# Designing a minibinder against a VRR-NUC domain-containing protein

A tryptophan at the very end of the target's chain was the most distinctive residue of this site, which otherwise lay mostly on helices bearing acidic and hydrophobic side chains. The target was a VRR-NUC domain-containing protein from Eubacteriales, possibly a single domain of it, and the binder was a 94-residue miniprotein. Every structure here was computed and every binding outcome inferred from those models, with nothing measured.

Target sequence: MKINKETQEQIAIMDWCRWQENHYPELKMIFHIVNEGKRSSRVGVELQKMGMKRGIPDICLPVPNAEYHGLYIELKADKTKRISKEQKEWLEKLSSYRYKAVRANGADEAIGIIKEYLNIKERW

Starting binder: MEEARREIIEQYREAIERAAREGREELTFALVSDAILRLPERVREEHFRELDEELREGRTYFSYGGRYYRVLLRRVGRVVFRVKLEEVPPEEAQ

Structure prediction before any mutation:
Amino acid sequence: MKINKETQEQIAIMDWCRWQENHYPELKMIFHIVNEGKRSSRVGVELQKMGMKRGIPDICLPVPNAEYHGLYIELKADKTKRISKEQKEWLEKLSSYRYKAVRANGADEAIGIIKEYLNIKERW
Amino acid sequence: MEEARREIIEQYREAIERAAREGREELTFALVSDAILRLPERVREEHFRELDEELREGRTYFSYGGRYYRVLLRRVGRVVFRVKLEEVPPEEAQ
């Protein structure tokens, strides 16, 4: 079974975080918010009753910095992908509560956002 | 095996070309595709180690748009790399 492009990028992001976490311990806190996947309608109803919500961003870093209470990233495989109305509303609402909540196109962009958020300066 | 190796070469060349095209001194990129991610971990690590060793000492040059670059590569994740382009005179890149 083929691994779709967005999943490939998600894997790369978490791979980078795990590789760097001994040097930047804040990266140990990052996690993927699992909200995708095929499921039966019965399981879907149960998850909604347990509080699952449409459009929640893909990545959370629950570590504050000087400006924000935490970081949320909505990941897309590339710039041609659209975000849903629910995803846009989540990003706007999280931002209104002083989280950094942004879209990233691919792993390269997401990693850049994380570096900036934590003020990581990688030397060559 | 052959598909994954081809895709590794293609993706790293695309990253280098993208960095040059966009005028960036460096770019962080992932070597991910279905073929690469399905490799046994030992095989993937061997391919990445060979790539990392080949480029680590600045022995690879790249031309784009009439300019020449020394290519440096550093592994910054299990499947994530950072490339740096240093523009050089054409005579160095021969």

At the start, binder L72, R74, R82 and K84 lay against that tryptophan, W124. Binder residues 76 to 80 met the target helix carrying D15 and W16, while the binder's second helix touched the target's N-terminus. Each round made one mutation in the parent, the best design up to that point.

## Round 1: V to I at position 83

When V to I at position 83 was introduced into the parent, predicted binding was essentially unchanged. Both residues, in the binder's fourth strand, only grazed target W124, so the extra carbon probably had little to work on. The parent was kept.

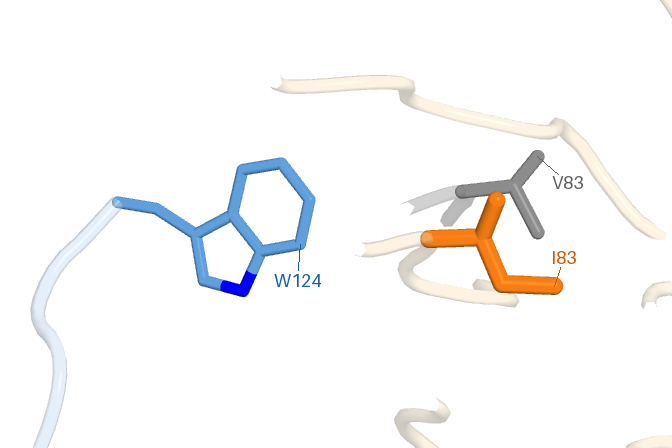
V to I at position 83 near target W124, with the old side chain gray, the new one orange and target residues blue. Each close-up shows one of several predicted models, with close polar atoms joined by dashes; a bond that most other predictions lack is treated as absent in the text.

## Round 2: L to Y at position 37

Next to the parent, the variant with L to Y at position 37 was predicted to bind about equally well. From the binder's second helix, leucine had rested on target I3. Tyrosine instead lay against target Q8 and I11 and hydrogen-bonded to the Q8 backbone. This looked like an even trade, and leucine stayed.

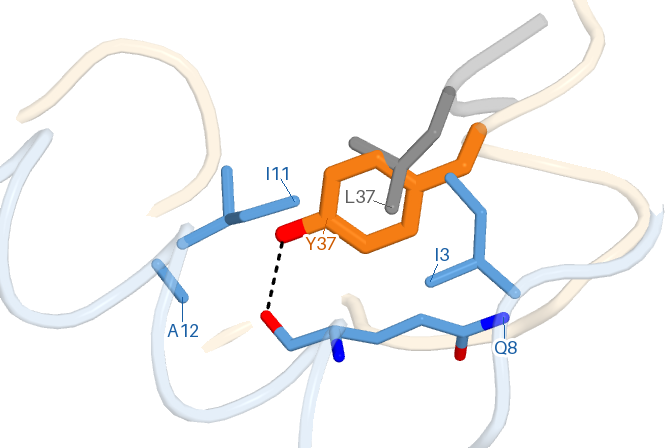
L to Y at position 37, with target I3, Q8, I11 and A12.

## Round 3: V to L at position 76

The computed verdict on V to L at position 76 was a loss. This loop valine had leaned on target W16, its backbone hydrogen-bonded to target Q20. With leucine, the complex could not be modelled reliably. The longer side chain may have fitted poorly, and it was dropped.

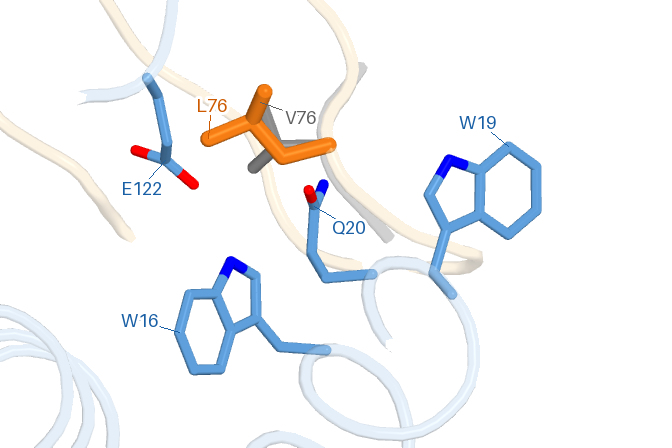
V to L at position 76, with target W16, W19, Q20 and E122.

## Round 4: L to F at position 72

With L to F at position 72, predicted binding improved. Both side chains reached from the third strand to target W124, but an aromatic ring plausibly offered the flat indole a broader surface. Binder L27 and T28 also came to rest against target D108. This variant became the parent.

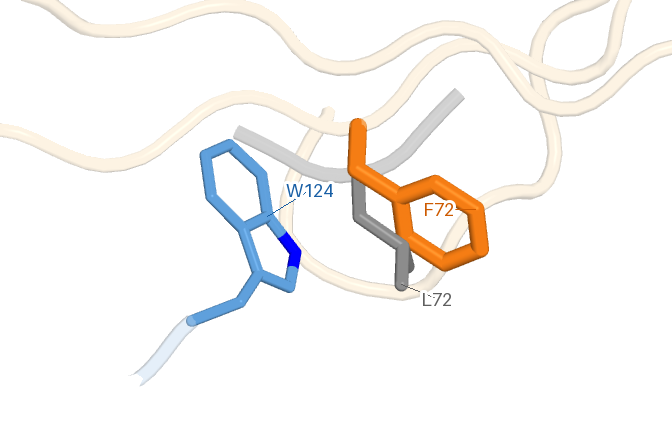
L to F at position 72, beside target W124.

## Round 5: V to I at position 76

The variant with V to I at position 76 was predicted to bind worse than the parent. Isoleucine kept the contact with target W16, but the backbone bond to target Q20 disappeared, as did binder L27's contact with target D108. Both larger residues had now fared worse than valine, suggesting limited room. Valine was retained.

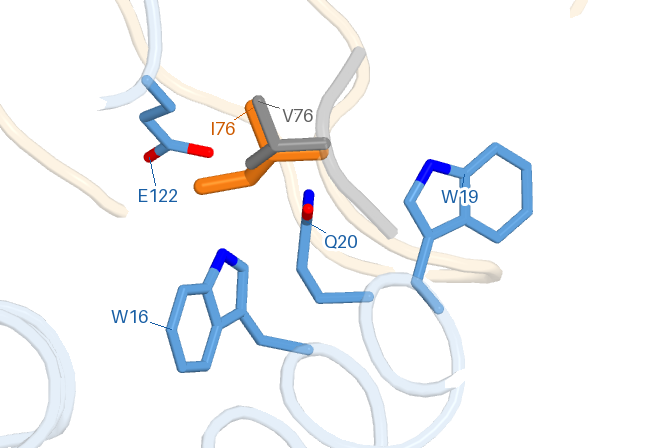
V to I at position 76, with target W16, W19, Q20 and E122.

## Round 6: L to R at position 27

For L to R at position 27, the prediction was a large gain. In the first strand, leucine had presented a greasy side chain to the acidic target D108. Arginine formed salt bridges with both D108 and target E9, a charge match that likely drove the gain.

The surrounding contacts shifted too. Binder R18 engaged target E9 and the A77 backbone, and binder T28 exchanged packing on D108 for a hydrogen bond, although binder R24 lost its salt bridge to D108. The arginine was carried forward.

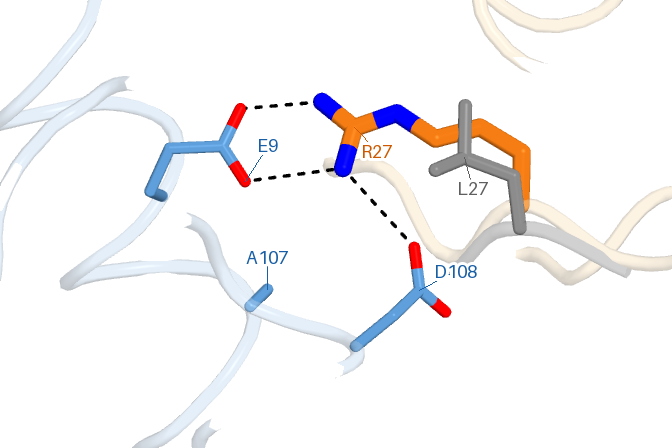
L to R at position 27, with target E9, A107 and D108 and the old binder laid onto the new pose.

## Round 7: R to K at position 74

Introducing R to K at position 74 left modelled binding much as it was. Like arginine, lysine extended from the third strand along target W124, and it added hydrogen bonds to the backbone of target R123 and W124. Either long, basic side chain seemed to serve, and the parent stood.

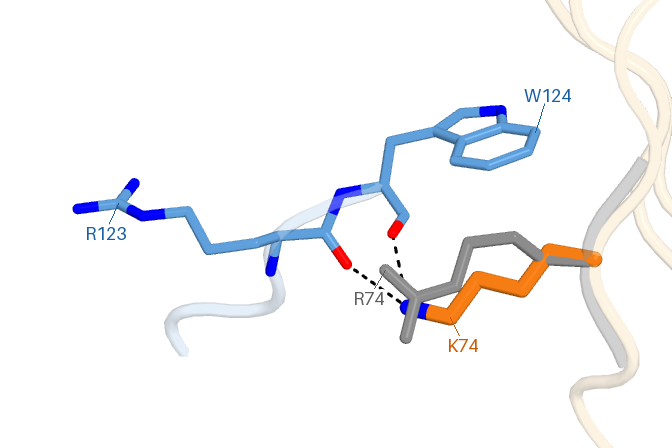
R to K at position 74, with target R123 and W124.

## Round 8: V to T at position 80

Against the parent, the variant with V to T at position 80 was expected to bind better. Threonine, close to valine in shape, preserved the fourth strand's packing on target A12 and D15. It also hydrogen-bonded to D15 through both side chain and backbone. A hydroxyl probably suited the neighbouring carboxylate better than a methyl had, and the mutation was kept.

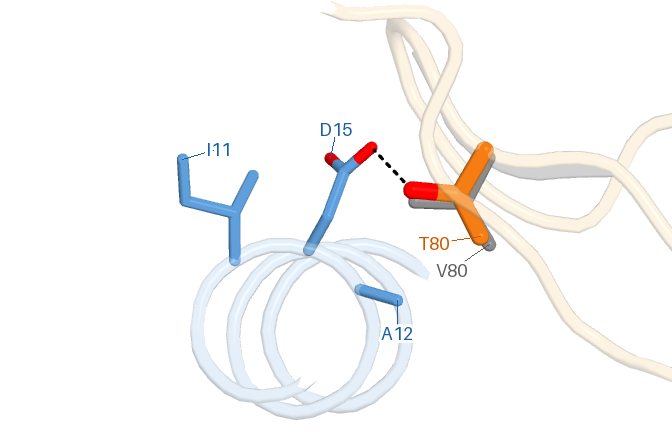
V to T at position 80, with target I11, A12 and D15.

## Round 9: R to G at position 75

The computed result of R to G at position 75 was a loss. This third-strand position hardly reached target W19 with either residue, and the variant even gained hydrogen bonds to target Q8 elsewhere. The contacts did not explain the result, though glycine's flexibility may have loosened the strand. Arginine stayed.

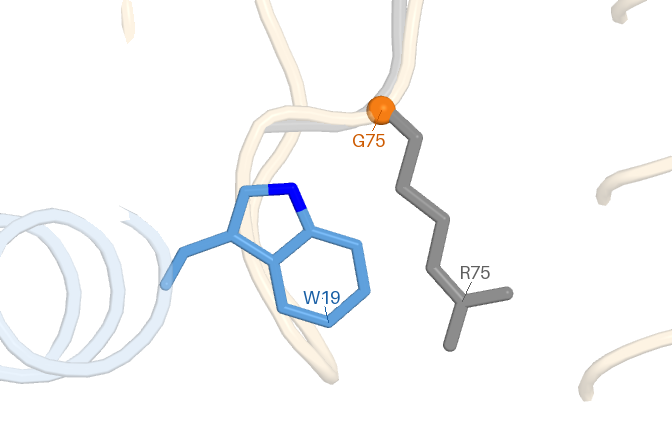
R to G at position 75, near target W19.

## Round 10: T to Y at position 28

Putting T to Y at position 28 into the parent strengthened predicted binding. From the first strand, threonine had touched target I111 and hydrogen-bonded to target D108. Tyrosine kept the backbone bond to D108, lay against target W16, D108, I111 and E122, and hydrogen-bonded to target K115 and E122.

Its ring apparently covered hydrophobic surface while carrying a hydroxyl out to the charged residues beyond. Although binder A30 and V32 each gave up a contact, this became the new parent.

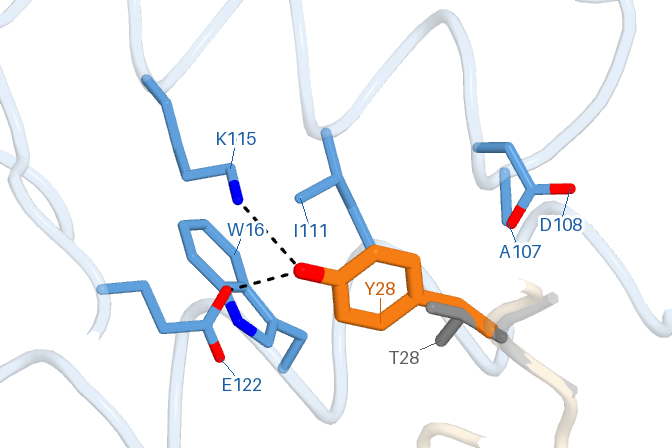
T to Y at position 28, with target W16, A107, D108, I111, K115 and E122.

## Round 11: Y to F at position 28

The variant with Y to F at position 28 was predicted to bind far worse than the parent. Phenylalanine still contacted target D108 and I111, but lost the hydrogen bonds to target K115 and E122 and the packing on target W16 and E122. Only the hydroxyl had been removed, which suggested that it anchored the ring in place. Tyrosine was retained.

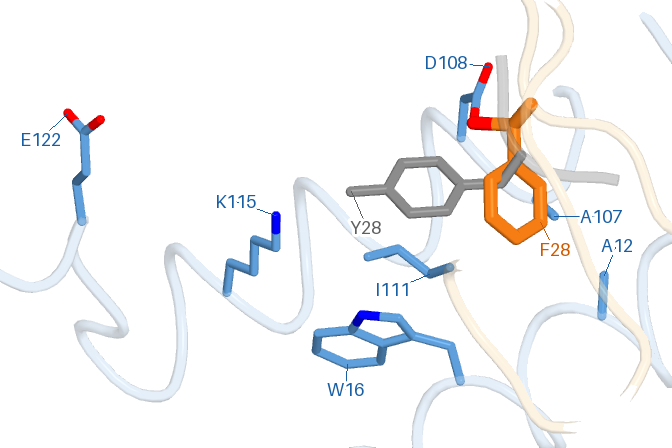
Y to F at position 28, with target A12, W16, A107, D108, I111, K115 and E122.

## Round 12: S to I at position 33

The prediction for S to I at position 33 was a large loss. Serine, in the loop before the second helix, had only brushed target I3, and the variant yielded no trustworthy binding arrangement. So faint a contact explained little, but a bulky, branched residue may have distorted the loop. The mutation was discarded.

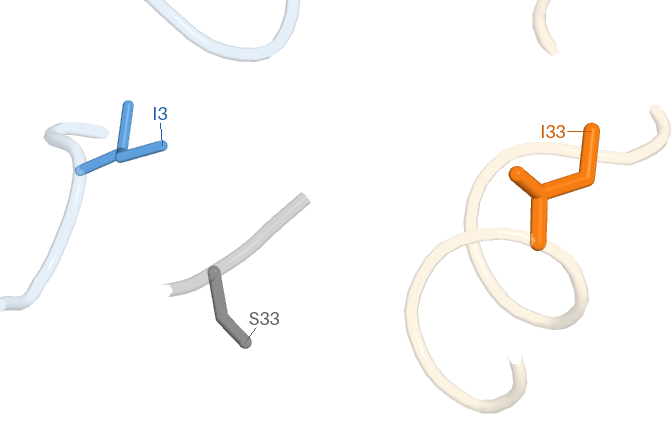
S to I at position 33 near target I3, with the variant laid onto the earlier design's pose.

## Round 13: F to I at position 29

When F to I at position 29 entered the parent, modelled binding weakened. Phenylalanine had scarcely touched target A12, and isoleucine scarcely touched target Q8. However, binder R18 lost its bonds to target E9 and A77 and sat near the like-charged target K5, while binder R24 lost target E109. The first-strand phenylalanine, which was kept, may have helped position these arginines.

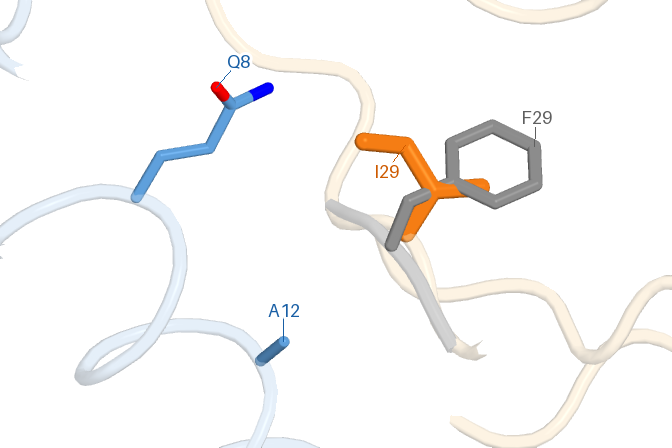
F to I at position 29, with target Q8 and A12.

## Round 14: D to L at position 34

Compared with the parent, the variant with D to L at position 34 was expected to bind far worse. Aspartate had lain against target M1, and with leucine no dependable complex emerged. Aspartate often stabilizes the start of a helix, so the cause may have lain within the binder's second helix. The parent was unchanged.

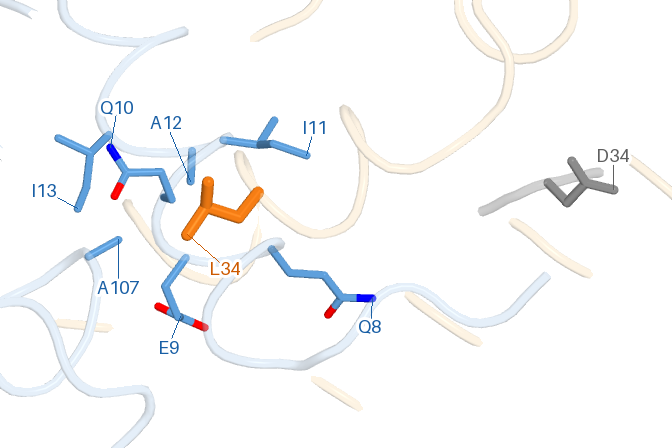
D to L at position 34, with target Q8 to I13 and A107 and the variant laid onto the earlier design's pose.

## Round 15: G to M at position 77

G to M at position 77 came out as a predicted loss. The loop glycine had made only glancing contact with target D15 and W19, whereas methionine settled against target R18 and W19. Elsewhere, some contacts were gained, but binder R24 lost its salt bridges to target D108 and E109, and binder Y28 no longer packed on D108. The added bulk may have shifted the binder, and glycine stayed.

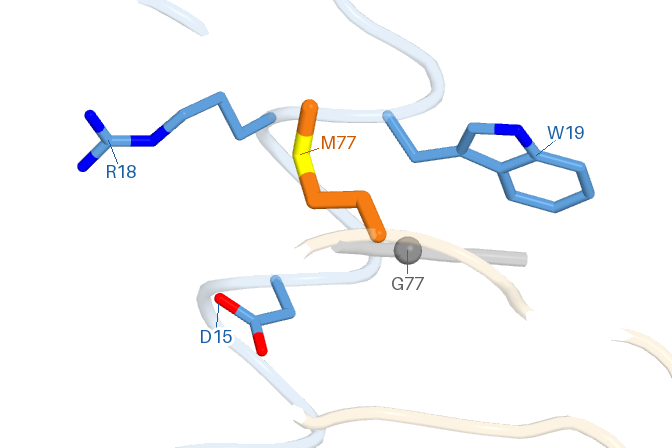
G to M at position 77, with target D15, R18 and W19.

## Round 16: R to E at position 78

With R to E at position 78, predicted binding was essentially unchanged. Both residues hydrogen-bonded to target D15 through the loop backbone, which probably explained why the charge reversal was tolerated. Glutamate brought a like charge near D15, perhaps offset by binder A30 and R75 meeting target I11 and W19, respectively. The parent was kept.

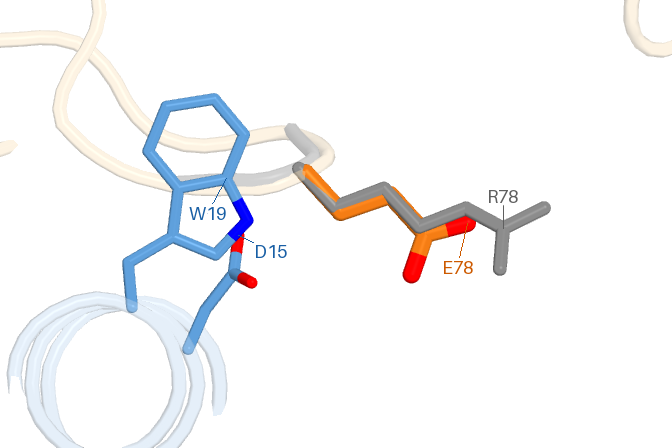
R to E at position 78, with target D15 and W19.

## The final design

The best design came from round 10 and combined L to F at position 72, L to R at position 27, V to T at position 80 and T to Y at position 28. It was predicted to bind far better than the starting binder, with a confidently modelled interface.

Final binder: MEEARREIIEQYREAIERAAREGREERYFALVSDAILRLPERVREEHFRELDEELREGRTYFSYGGRYYRVFLRRVGRVTFRVKLEEVPPEEAQ

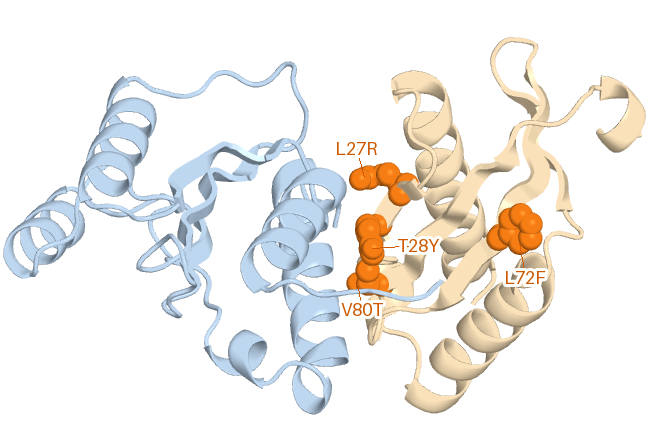
The final complex, with the target pale blue, the binder pale orange and side chains that differ from the start as orange spheres.

## What this target wants from a binder

The predictions favored positive charge facing target E9, D108 and E109, supplied by binder R27 alongside R18 and R24. They favored tyrosine at position 28, with its ring against target W16 and I111 and its hydroxyl bonded to target K115 and E122. Target D15 was best served by a small hydroxyl-bearing residue at position 80 and by backbone bonds from binder residues 78 to 80. Target W124 suited an aromatic ring at position 72, accompanied by long basic side chains at 74, 82 and 84.

The models argued against removing the hydroxyl at position 28, enlarging binder V76 or G77, or placing bulky hydrophobic residues at 33 and 34. They also favored keeping binder F29 and R75, although neither made much contact with the target.